Substitutions in a nanobody designed against the toxin RelE

The target was the addiction module toxin RelE: MSYKIETIPVFDKQVKKLSKKHTSFKDDLTELALSLNEVPTQGIPLGNDCYKIRMAITSKGKGKSKGARLITHIYFSGEIIYMLYVFDKSEIENISPKKIKELLSYISR

The starting binder was a nanobody, numbered sequentially along its chain: QVQLVESGGGLVQAGGSLRLSCGASGTSGEIEYMGWYRQASGKQRELVASILLSGRTNYADSVKGRFTISRDNAKNTVYLQMNSLKPEDTAVYYCKALIYVDGVFEFYWGQGTQVTVSS

Predicted starting complex, target first:
Amino acid sequence: MSYKIETIPVFDKQVKKLSKKHTSFKDDLTELALSLNEVPTQGIPLGNDCYKIRMAITSKGKGKSKGARLITHIYFSGEIIYMLYVFDKSEIENISPKKIKELLSYISR
Amino acid sequence: QVQLVESGGGLVQAGGSLRLSCGASGTSGEIEYMGWYRQASGKQRELVASILLSGRTNYADSVKGRFTISRDNAKNTVYLQMNSLKPEDTAVYYCKALIYVDGVFEFYWGQGTQVTVSS
Repeated sequence: MSYKIETIPVFDKQVKKLSKKHTSFKDDLTELALSLNEVPTQGIPLGNDCYKIRMAITSKGKGKSKGARLITHIYFSGEIIYMLYVFDKSEIENISPKKIKELLSYISR
Repeated sequence: QVQLVESGGGLVQAGGSLRLSCGASGTSGEIEYMGWYRQASGKQRELVASILLSGRTNYADSVKGRFTISRDNAKNTVYLQMNSLKPEDTAVYYCKALIYVDGVFEFYWGQGTQVTVSS
């Protein structure tokens, strides 16, 4: 029993940016997507069924602590994982609760 | 409409070889991940080998040195070369693909192909 994985346009824009900057980024994201397909709830809870997941950017060679952060929202009753945002930890320290609420507004309810 | 079709399964004596193929149809786009999984009777499905679009591979410990995964981008096909086969390799082998398109990660499974290794 596996959750569907969907993204929002803001996430897709970030993937495009990071993929241009980091040669491994699409591979790293693909591996995370496969992991989420098997285990939907991962990372540190942020409230509103949102989670922050640490993800290595393999081409940086510095492990997960210095890699990317990926924000999910889990719609349990519909069995959907929304990938809301992804950022390089070295460029953005963290993401605000206000930003998370903004990102959630892109999901149809 | 993406469809995955496995072929190359069959009956083979221990120590023999088989080559499995998984062809993807219904897309001209890139397939981010293709993997081979197997399920023996009464057991859980397990990863055997996988390959990313970049060529990065991963293998289960039980098949390292005996199995080789490769892909032919021109044919949109992934192969599993299985050498030095053992009776414990007997299983239904499934192909799995991951495609990322238009804001969706889509996961596909093939129907499976039987591999039987006799002693």

All structures and effects described here were predicted by computation and, though plausible, have not been verified by measurement.

The first mutant changed the binder's arginine 56 to histidine, in the CDR2 loop, and predicted affinity turned out about the same. Arg56 had rested against the target's Asp27 and formed a salt bridge with its Asp28, whereas the shorter, mostly neutral histidine only grazed Asp27. The salt bridge was apparently worth little, as is common for charge pairs exposed to water. The starting sequence remained the working design.

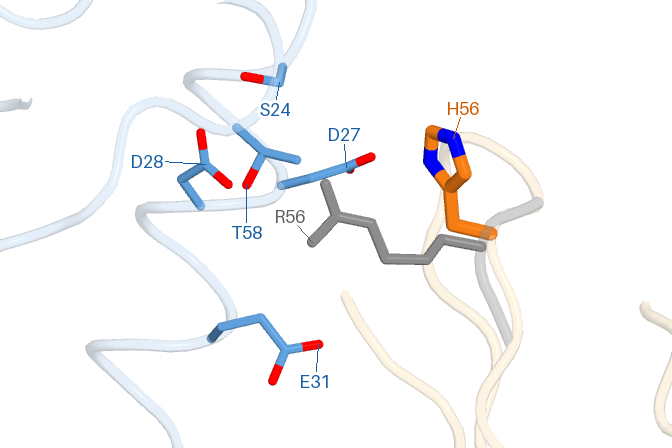
Arginine 56 to histidine, with the old side chain in gray, the new one in orange and target residues including Asp27, Asp28 and Glu31 in blue. The close-ups each come from a single predicted structure, whose polar contacts are dashed; the description keeps to bonds found in a majority of the models.

Bearing a substitution of arginine 56 to lysine, the binder was predicted to hold the target with much the same strength. Lysine kept the positive charge but paired it with the target's Glu31, leaving Asp27 and Asp28. This acidic patch seemed to offer alternative partners of similar value, and Arg56 stayed.

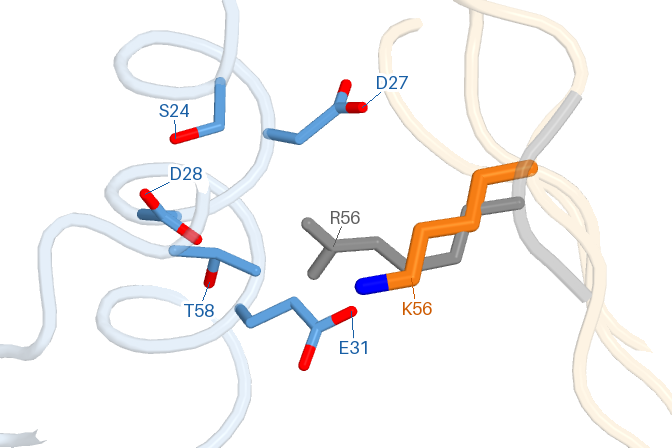
Arginine 56 to lysine, beside the target's Asp27, Asp28 and Glu31.

When the binder took on tyrosine 100 to glutamine, in CDR3, the result was an improvement in predicted binding. Tyr100 had made a hydrogen bond to the target's Asp12, while glutamine found no lasting partner in this mutant. The contacts therefore did not explain the gain, although they showed that the bond to Asp12 was dispensable. Gln100 entered the working design.

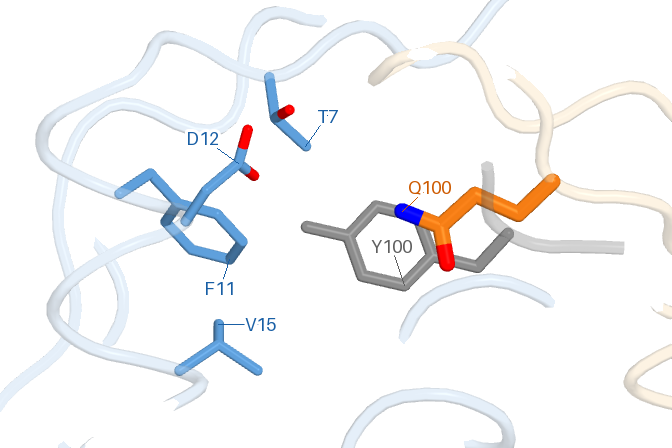
Tyrosine 100 to glutamine, with the target's Thr7, Phe11, Asp12 and Val15.

Computed affinity following serine 54 to leucine, in the binder's CDR2, came out lower. Ser54 had hydrogen-bonded to the target's Asp27. Leucine lay against Ser24 and Asp27 of the target and bonded to the latter through its backbone. Replacing a small hydroxyl with a greasy group beside a carboxylate was probably unfavorable. New packing appeared on the target's Thr30 and Glu31, but the binder's Lys96 lost its hydrogen bond to target Asn37, and its Phe107 lost touch with target Ala33. Ser54 was kept.

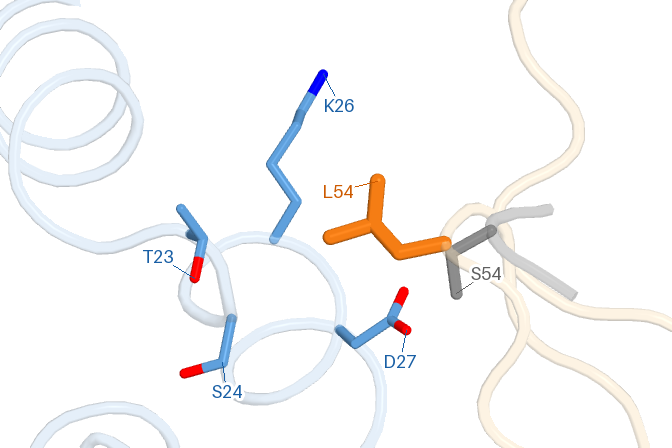
Serine 54 to leucine, near the target's Ser24, Lys26 and Asp27.

With glycine 103 changed to proline in CDR3, the binder had essentially unchanged predicted affinity. Proline preserved the main-chain hydrogen bond with the target's Thr7 but lost a second bond to that residue, consistent with its lack of an amide hydrogen. Its ring reached the target's Glu6. Nearby, binder Glu106 met target Lys4, while binder Phe105 slipped off target Ala33. These gains and losses may have cancelled, and the proline was not adopted.

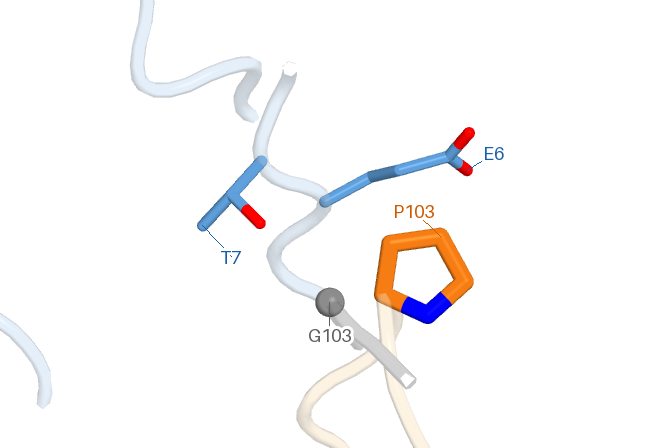
Glycine 103 to proline, alongside the target's Glu6 and Thr7.

Giving the binder phenylalanine 105 to methionine, also in CDR3, resulted in no real change in modelled binding. Phe105 had paired its backbone with the target's strand residue Ile5 and laid its ring against Ile5, Thr7 and the helix residue Ala33. Methionine retained only the backbone bond and the packing on Ile5, and binder Glu106 again met target Lys4. A flexible hydrophobic chain seemed an adequate stand-in, but Phe105 remained in the working design.

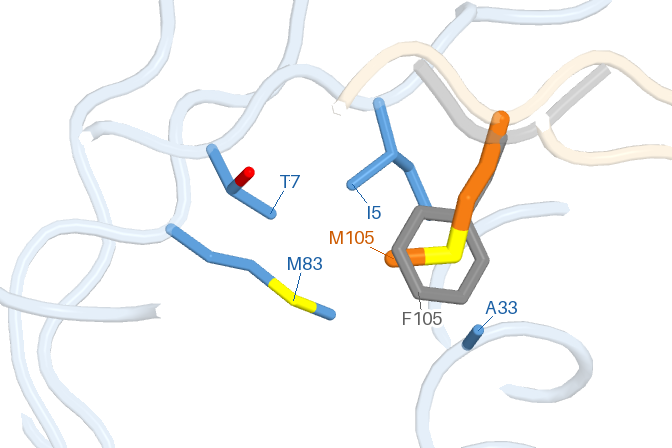
Phenylalanine 105 to methionine, among the target's Ile5, Thr7, Ala33 and Met83.

Predicted affinity after phenylalanine 107 to aspartate, in the binder's CDR3, proved lower. The ring had spanned the target's Ile5, Ala33, Leu34 and Asn37, and aspartate replaced all of this with a hydrogen bond to its Ser2. The bond from binder Lys96 to target Asn37 also disappeared. A short, charged side chain was presumably a poor cover for this largely nonpolar surface, and gains elsewhere, including a salt bridge from binder Glu106 to target Lys4, did not compensate. Phe107 was retained.

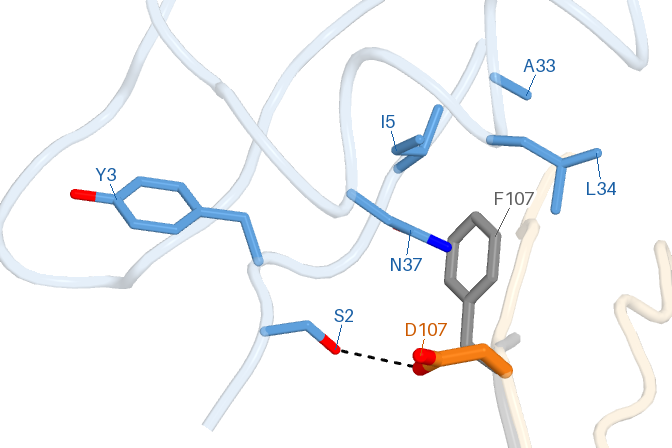
Phenylalanine 107 to aspartate, with the target's Ser2, Ile5, Ala33, Leu34 and Asn37.

Carrying phenylalanine 105 to tryptophan, the binder was expected to bind more strongly. Tryptophan kept the backbone bond to the target's Ile5 and the packing against Ile5 and Ala33, and in this mutant it traded Thr7 for Leu29 on the target's helix. Binder Glu106 also settled against target Lys4, though that had happened before without benefit. The likelier explanation was that the larger ring better filled the hydrophobic space between strand and helix. Trp105 joined Gln100 in the working design.

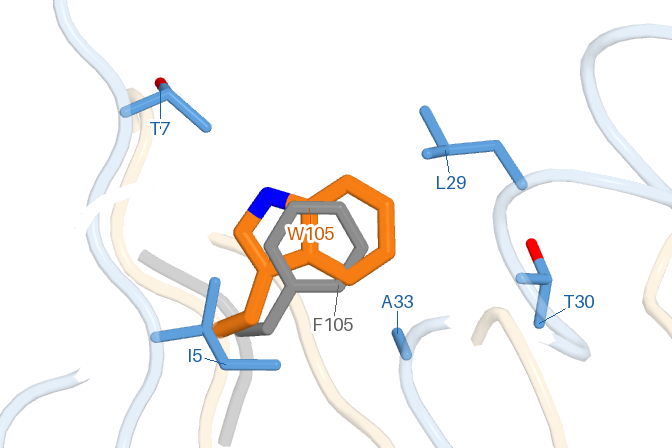
Phenylalanine 105 to tryptophan, among the target's Ile5, Thr7, Leu29 and Ala33.

When the binder took on leucine 52 to aspartate, in CDR2, the result was a large loss of predicted binding. Leu52 had lain against the target's Asp27 and Glu31. Aspartate gave up that packing and put a negative charge close to Asp27, so repulsion probably added to the cost. The binder's Asn58 also lost a hydrogen bond to target Glu31, and new contacts from its Tyr33 and Arg56 did not rescue the mutant. Leu52 stayed.

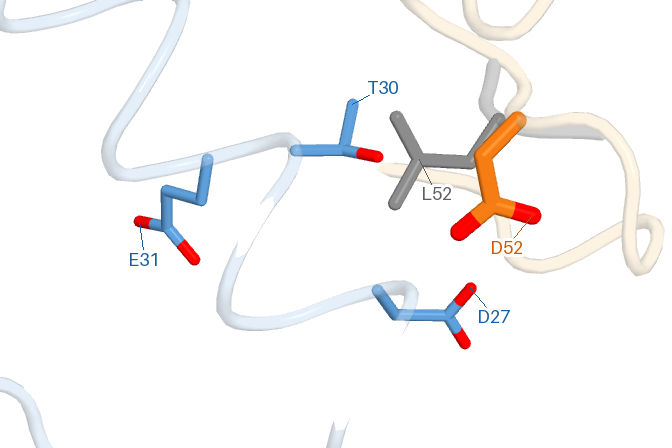
Leucine 52 to aspartate, facing the target's Asp27, Thr30 and Glu31.

Modelled affinity following glutamate 32 to asparagine, in the binder's CDR1, turned out about the same. Glu32 had only brushed the target's Thr30, whereas asparagine sat against it, as did binder Leu52. Meanwhile, the bond from binder Asn58 to target Glu31 was lost. Closer contact with Thr30 brought no evident net benefit, and the working design kept Glu32.

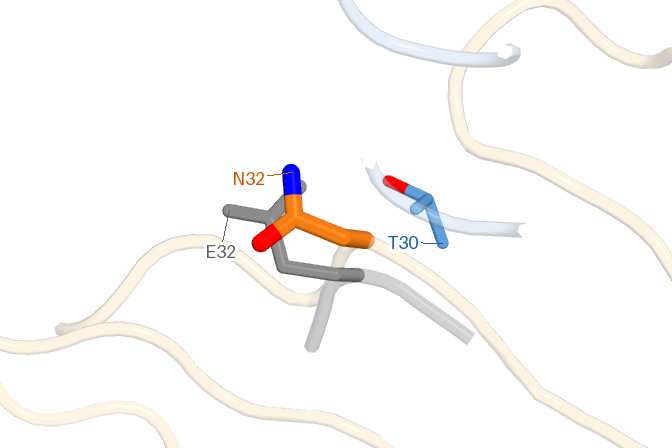
Glutamate 32 to asparagine, next to the target's Thr30.

Bearing both tyrosine 33 to lysine in CDR1 and leucine 52 to isoleucine in CDR2, the binder was predicted to bind far less strongly. Lysine maintained the tyrosine's contact with target Leu34, reached target Thr30 and formed a salt bridge with target Glu31. Isoleucine still touched the target's Asp27 but no longer its Glu31, and binder Arg56 lost a salt bridge to Asp27. Removing the aromatic ring or moving the branch point at position 52 could have spoiled the fit against the helix, but the two effects could not be separated. Neither substitution was kept.

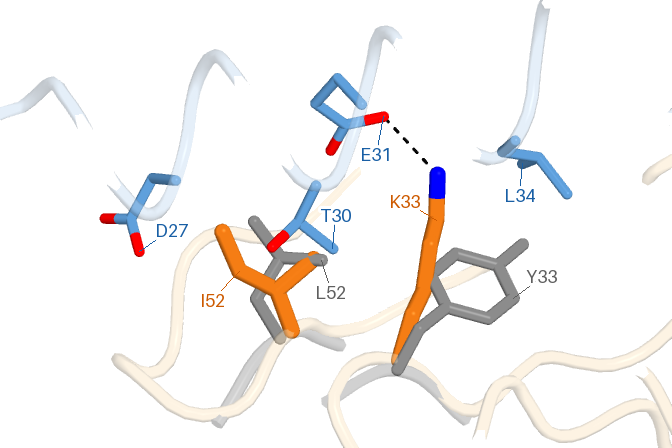
Tyrosine 33 to lysine and leucine 52 to isoleucine, with the target's Asp27, Thr30, Glu31 and Leu34.

Changing the binder's tryptophan 105 to tyrosine led to a loss of computed binding. Tyrosine held the backbone bond to the target's Ile5 and touched Ile5 and Thr7, but it did not reach Leu29 or Ala33 on the helix. Binder Phe107 lost Ala33 as well. Like phenylalanine and methionine, tyrosine appeared to fill this space less fully than tryptophan, and its hydroxyl may have been ill suited to the nonpolar surroundings. Trp105 remained.

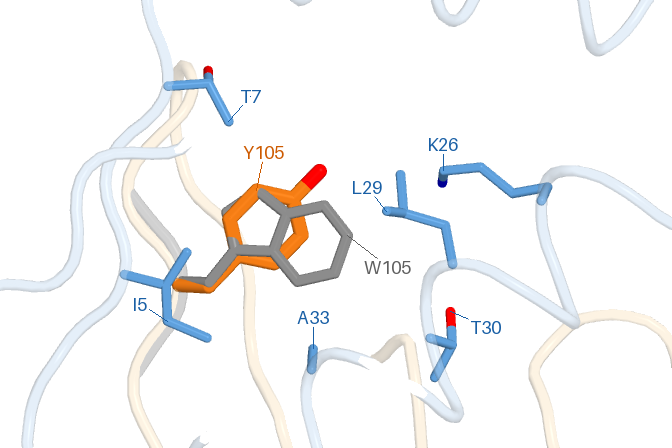
Tryptophan 105 to tyrosine, among the target's Ile5, Thr7, Leu29 and Ala33.

Predicted affinity after glutamate 106 to serine, in the binder's CDR3, was essentially unchanged. Glu106 had leaned on the target's Lys4, which the shorter serine scarcely reached. That contact seemed to contribute little, supporting the view that the earlier gain with tryptophan came from the ring itself. Glu106 was left in place.

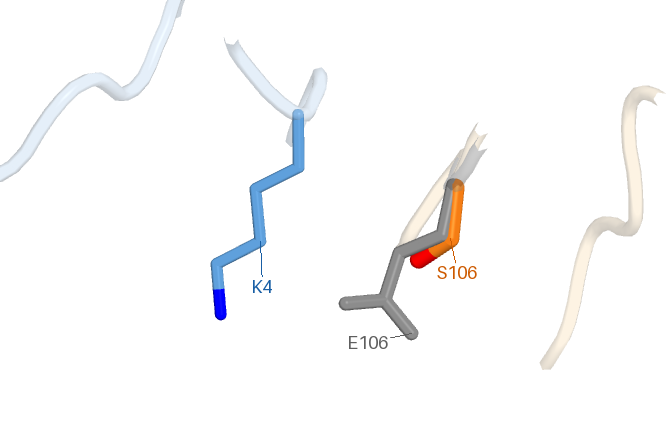
Glutamate 106 to serine, beside the target's Lys4.

With arginine 56 changed to threonine, the binder was expected to bind about as strongly as before. In the working design, Arg56 by then formed salt bridges with the target's Asp27, Asp28 and Glu31. Threonine offered just a hydrogen bond to Asp27, and binder Asn58 lost its bond to Glu31. Together with the histidine and lysine mutants, this suggested that position 56 mattered less than its contacts implied. The working design did not change.

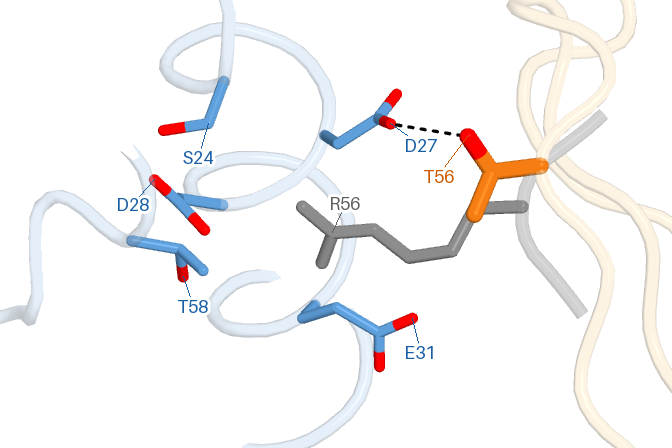
Arginine 56 to threonine, near the target's Asp27, Asp28 and Glu31.

When the binder took on valine 101 to serine together with glycine 103 to serine, both in CDR3, predicted binding improved. Neither residue at position 101 made a persistent contact, and Ser103 kept the main-chain pairing with target Thr7 while losing glycine's additional bond to it. The new contacts lay elsewhere: binder Glu32 formed a salt bridge with target Lys26, and binder Lys96 and Leu98 closed on target Leu34. The loop may have settled differently, but neither serine could be credited alone. Both entered the working design.

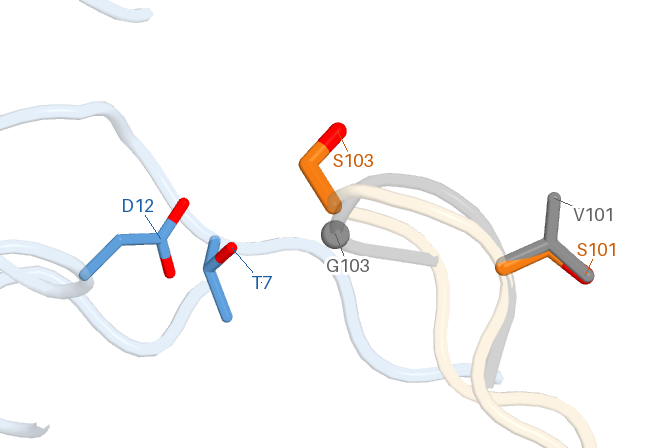
Valine 101 to serine and glycine 103 to serine, with the target's Thr7 and Asp12.

Computed affinity following asparagine 58 to lysine, in the binder's CDR2, came out about the same. A hydrogen bond to the target's Glu31 became a salt bridge, while binder Lys96 and Leu98 drew away from target Leu34. Either these changes offset each other or neither counted for much. Asn58 was kept.

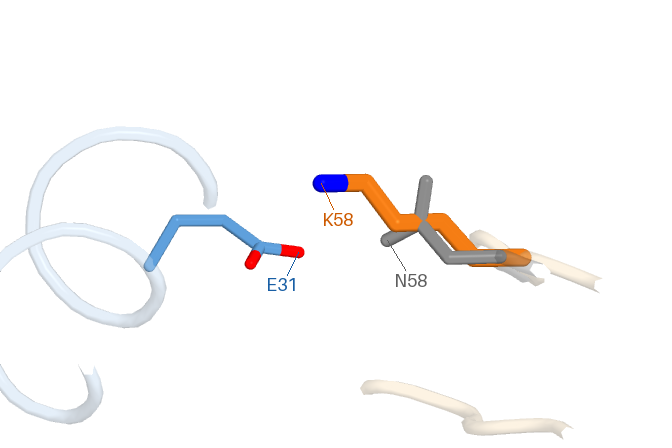
Asparagine 58 to lysine, facing the target's Glu31.

Bearing leucine 98 to valine and serine 103 to leucine, both in CDR3, the binder was predicted to bind less strongly. Valine still touched the target's Leu34, and Leu103 kept the backbone bond to its Thr7 while adding contact with its Ile8 and Pro9. However, binder Asp102 came close to the like-charged target Asp12, and binder Lys96 lost a salt bridge to target Glu38. The binder's Val104 left target Glu6, and its Trp105 exchanged target Thr7 for Thr30. The loop may have shifted unfavorably along the strand, through either substitution or both, and neither was adopted.

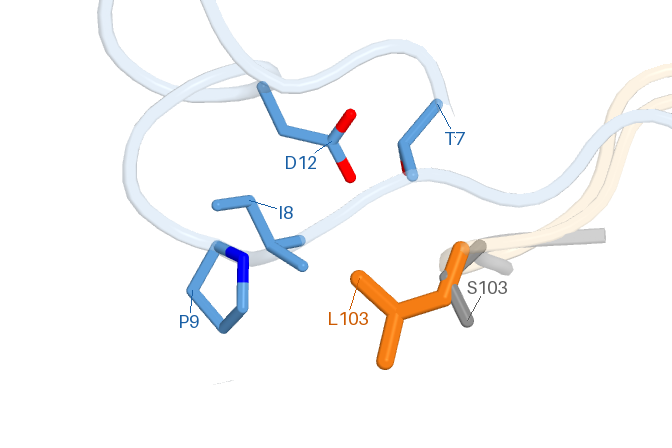
Serine 103 to leucine, with the target's Thr7, Ile8, Pro9 and Asp12.

The best design overall carried tyrosine 100 to glutamine, valine 101 to serine, glycine 103 to serine and phenylalanine 105 to tryptophan, all in CDR3. Its interface was modelled with confidence, and its predicted binding was far better than that of the starting nanobody.

Its sequence was: QVQLVESGGGLVQAGGSLRLSCGASGTSGEIEYMGWYRQASGKQRELVASILLSGRTNYADSVKGRFTISRDNAKNTVYLQMNSLKPEDTAVYYCKALIQSDSVWEFYWGQGTQVTVSS

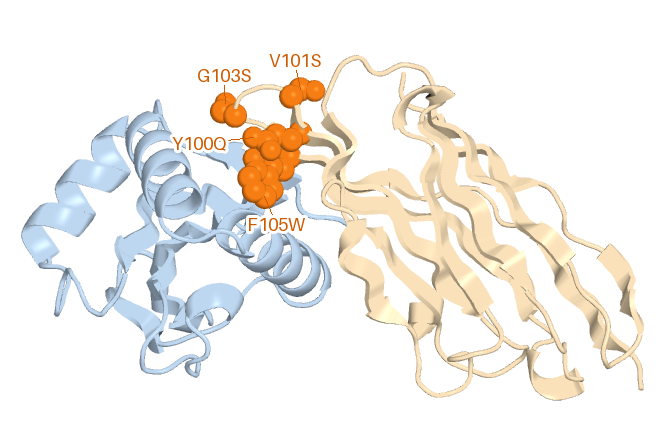
The final complex, with the target in pale blue, the binder in pale orange and the side chains that differ from the start as orange spheres.

Taken together, the predictions favored a binder whose CDR3 paired its backbone, at positions 103 and 105, with the target's Thr7 and Ile5, and placed large hydrophobic side chains between that strand and the neighboring helix. Tryptophan was the best residue tried at 105, finally touching the target's Ile5, Thr7, Lys26, Leu29, Ala33 and Met83, while phenylalanine at 107 covered the adjoining surface around Leu34. Neutral polar residues suited the rest of the loop's tip: glutamine at 100, which in the final model hydrogen-bonded to target Lys26, and serines at 101 and 103, tested only as a pair.

Against the target's helix, the predictions favored keeping the binder's leucine at 52 and small, polar serine at 54, along with Tyr33 and Leu98, though these last two were changed only in double mutants. Binder positions 32, 56, 58 and 106 tolerated the alternatives tried, and an added salt bridge was no guarantee of stronger predicted binding. The changes to avoid were an acidic side chain close to the target's Asp27, and possibly its Asp12, a bulky greasy residue at binder position 54, and a small charged one in place of the ring at 107.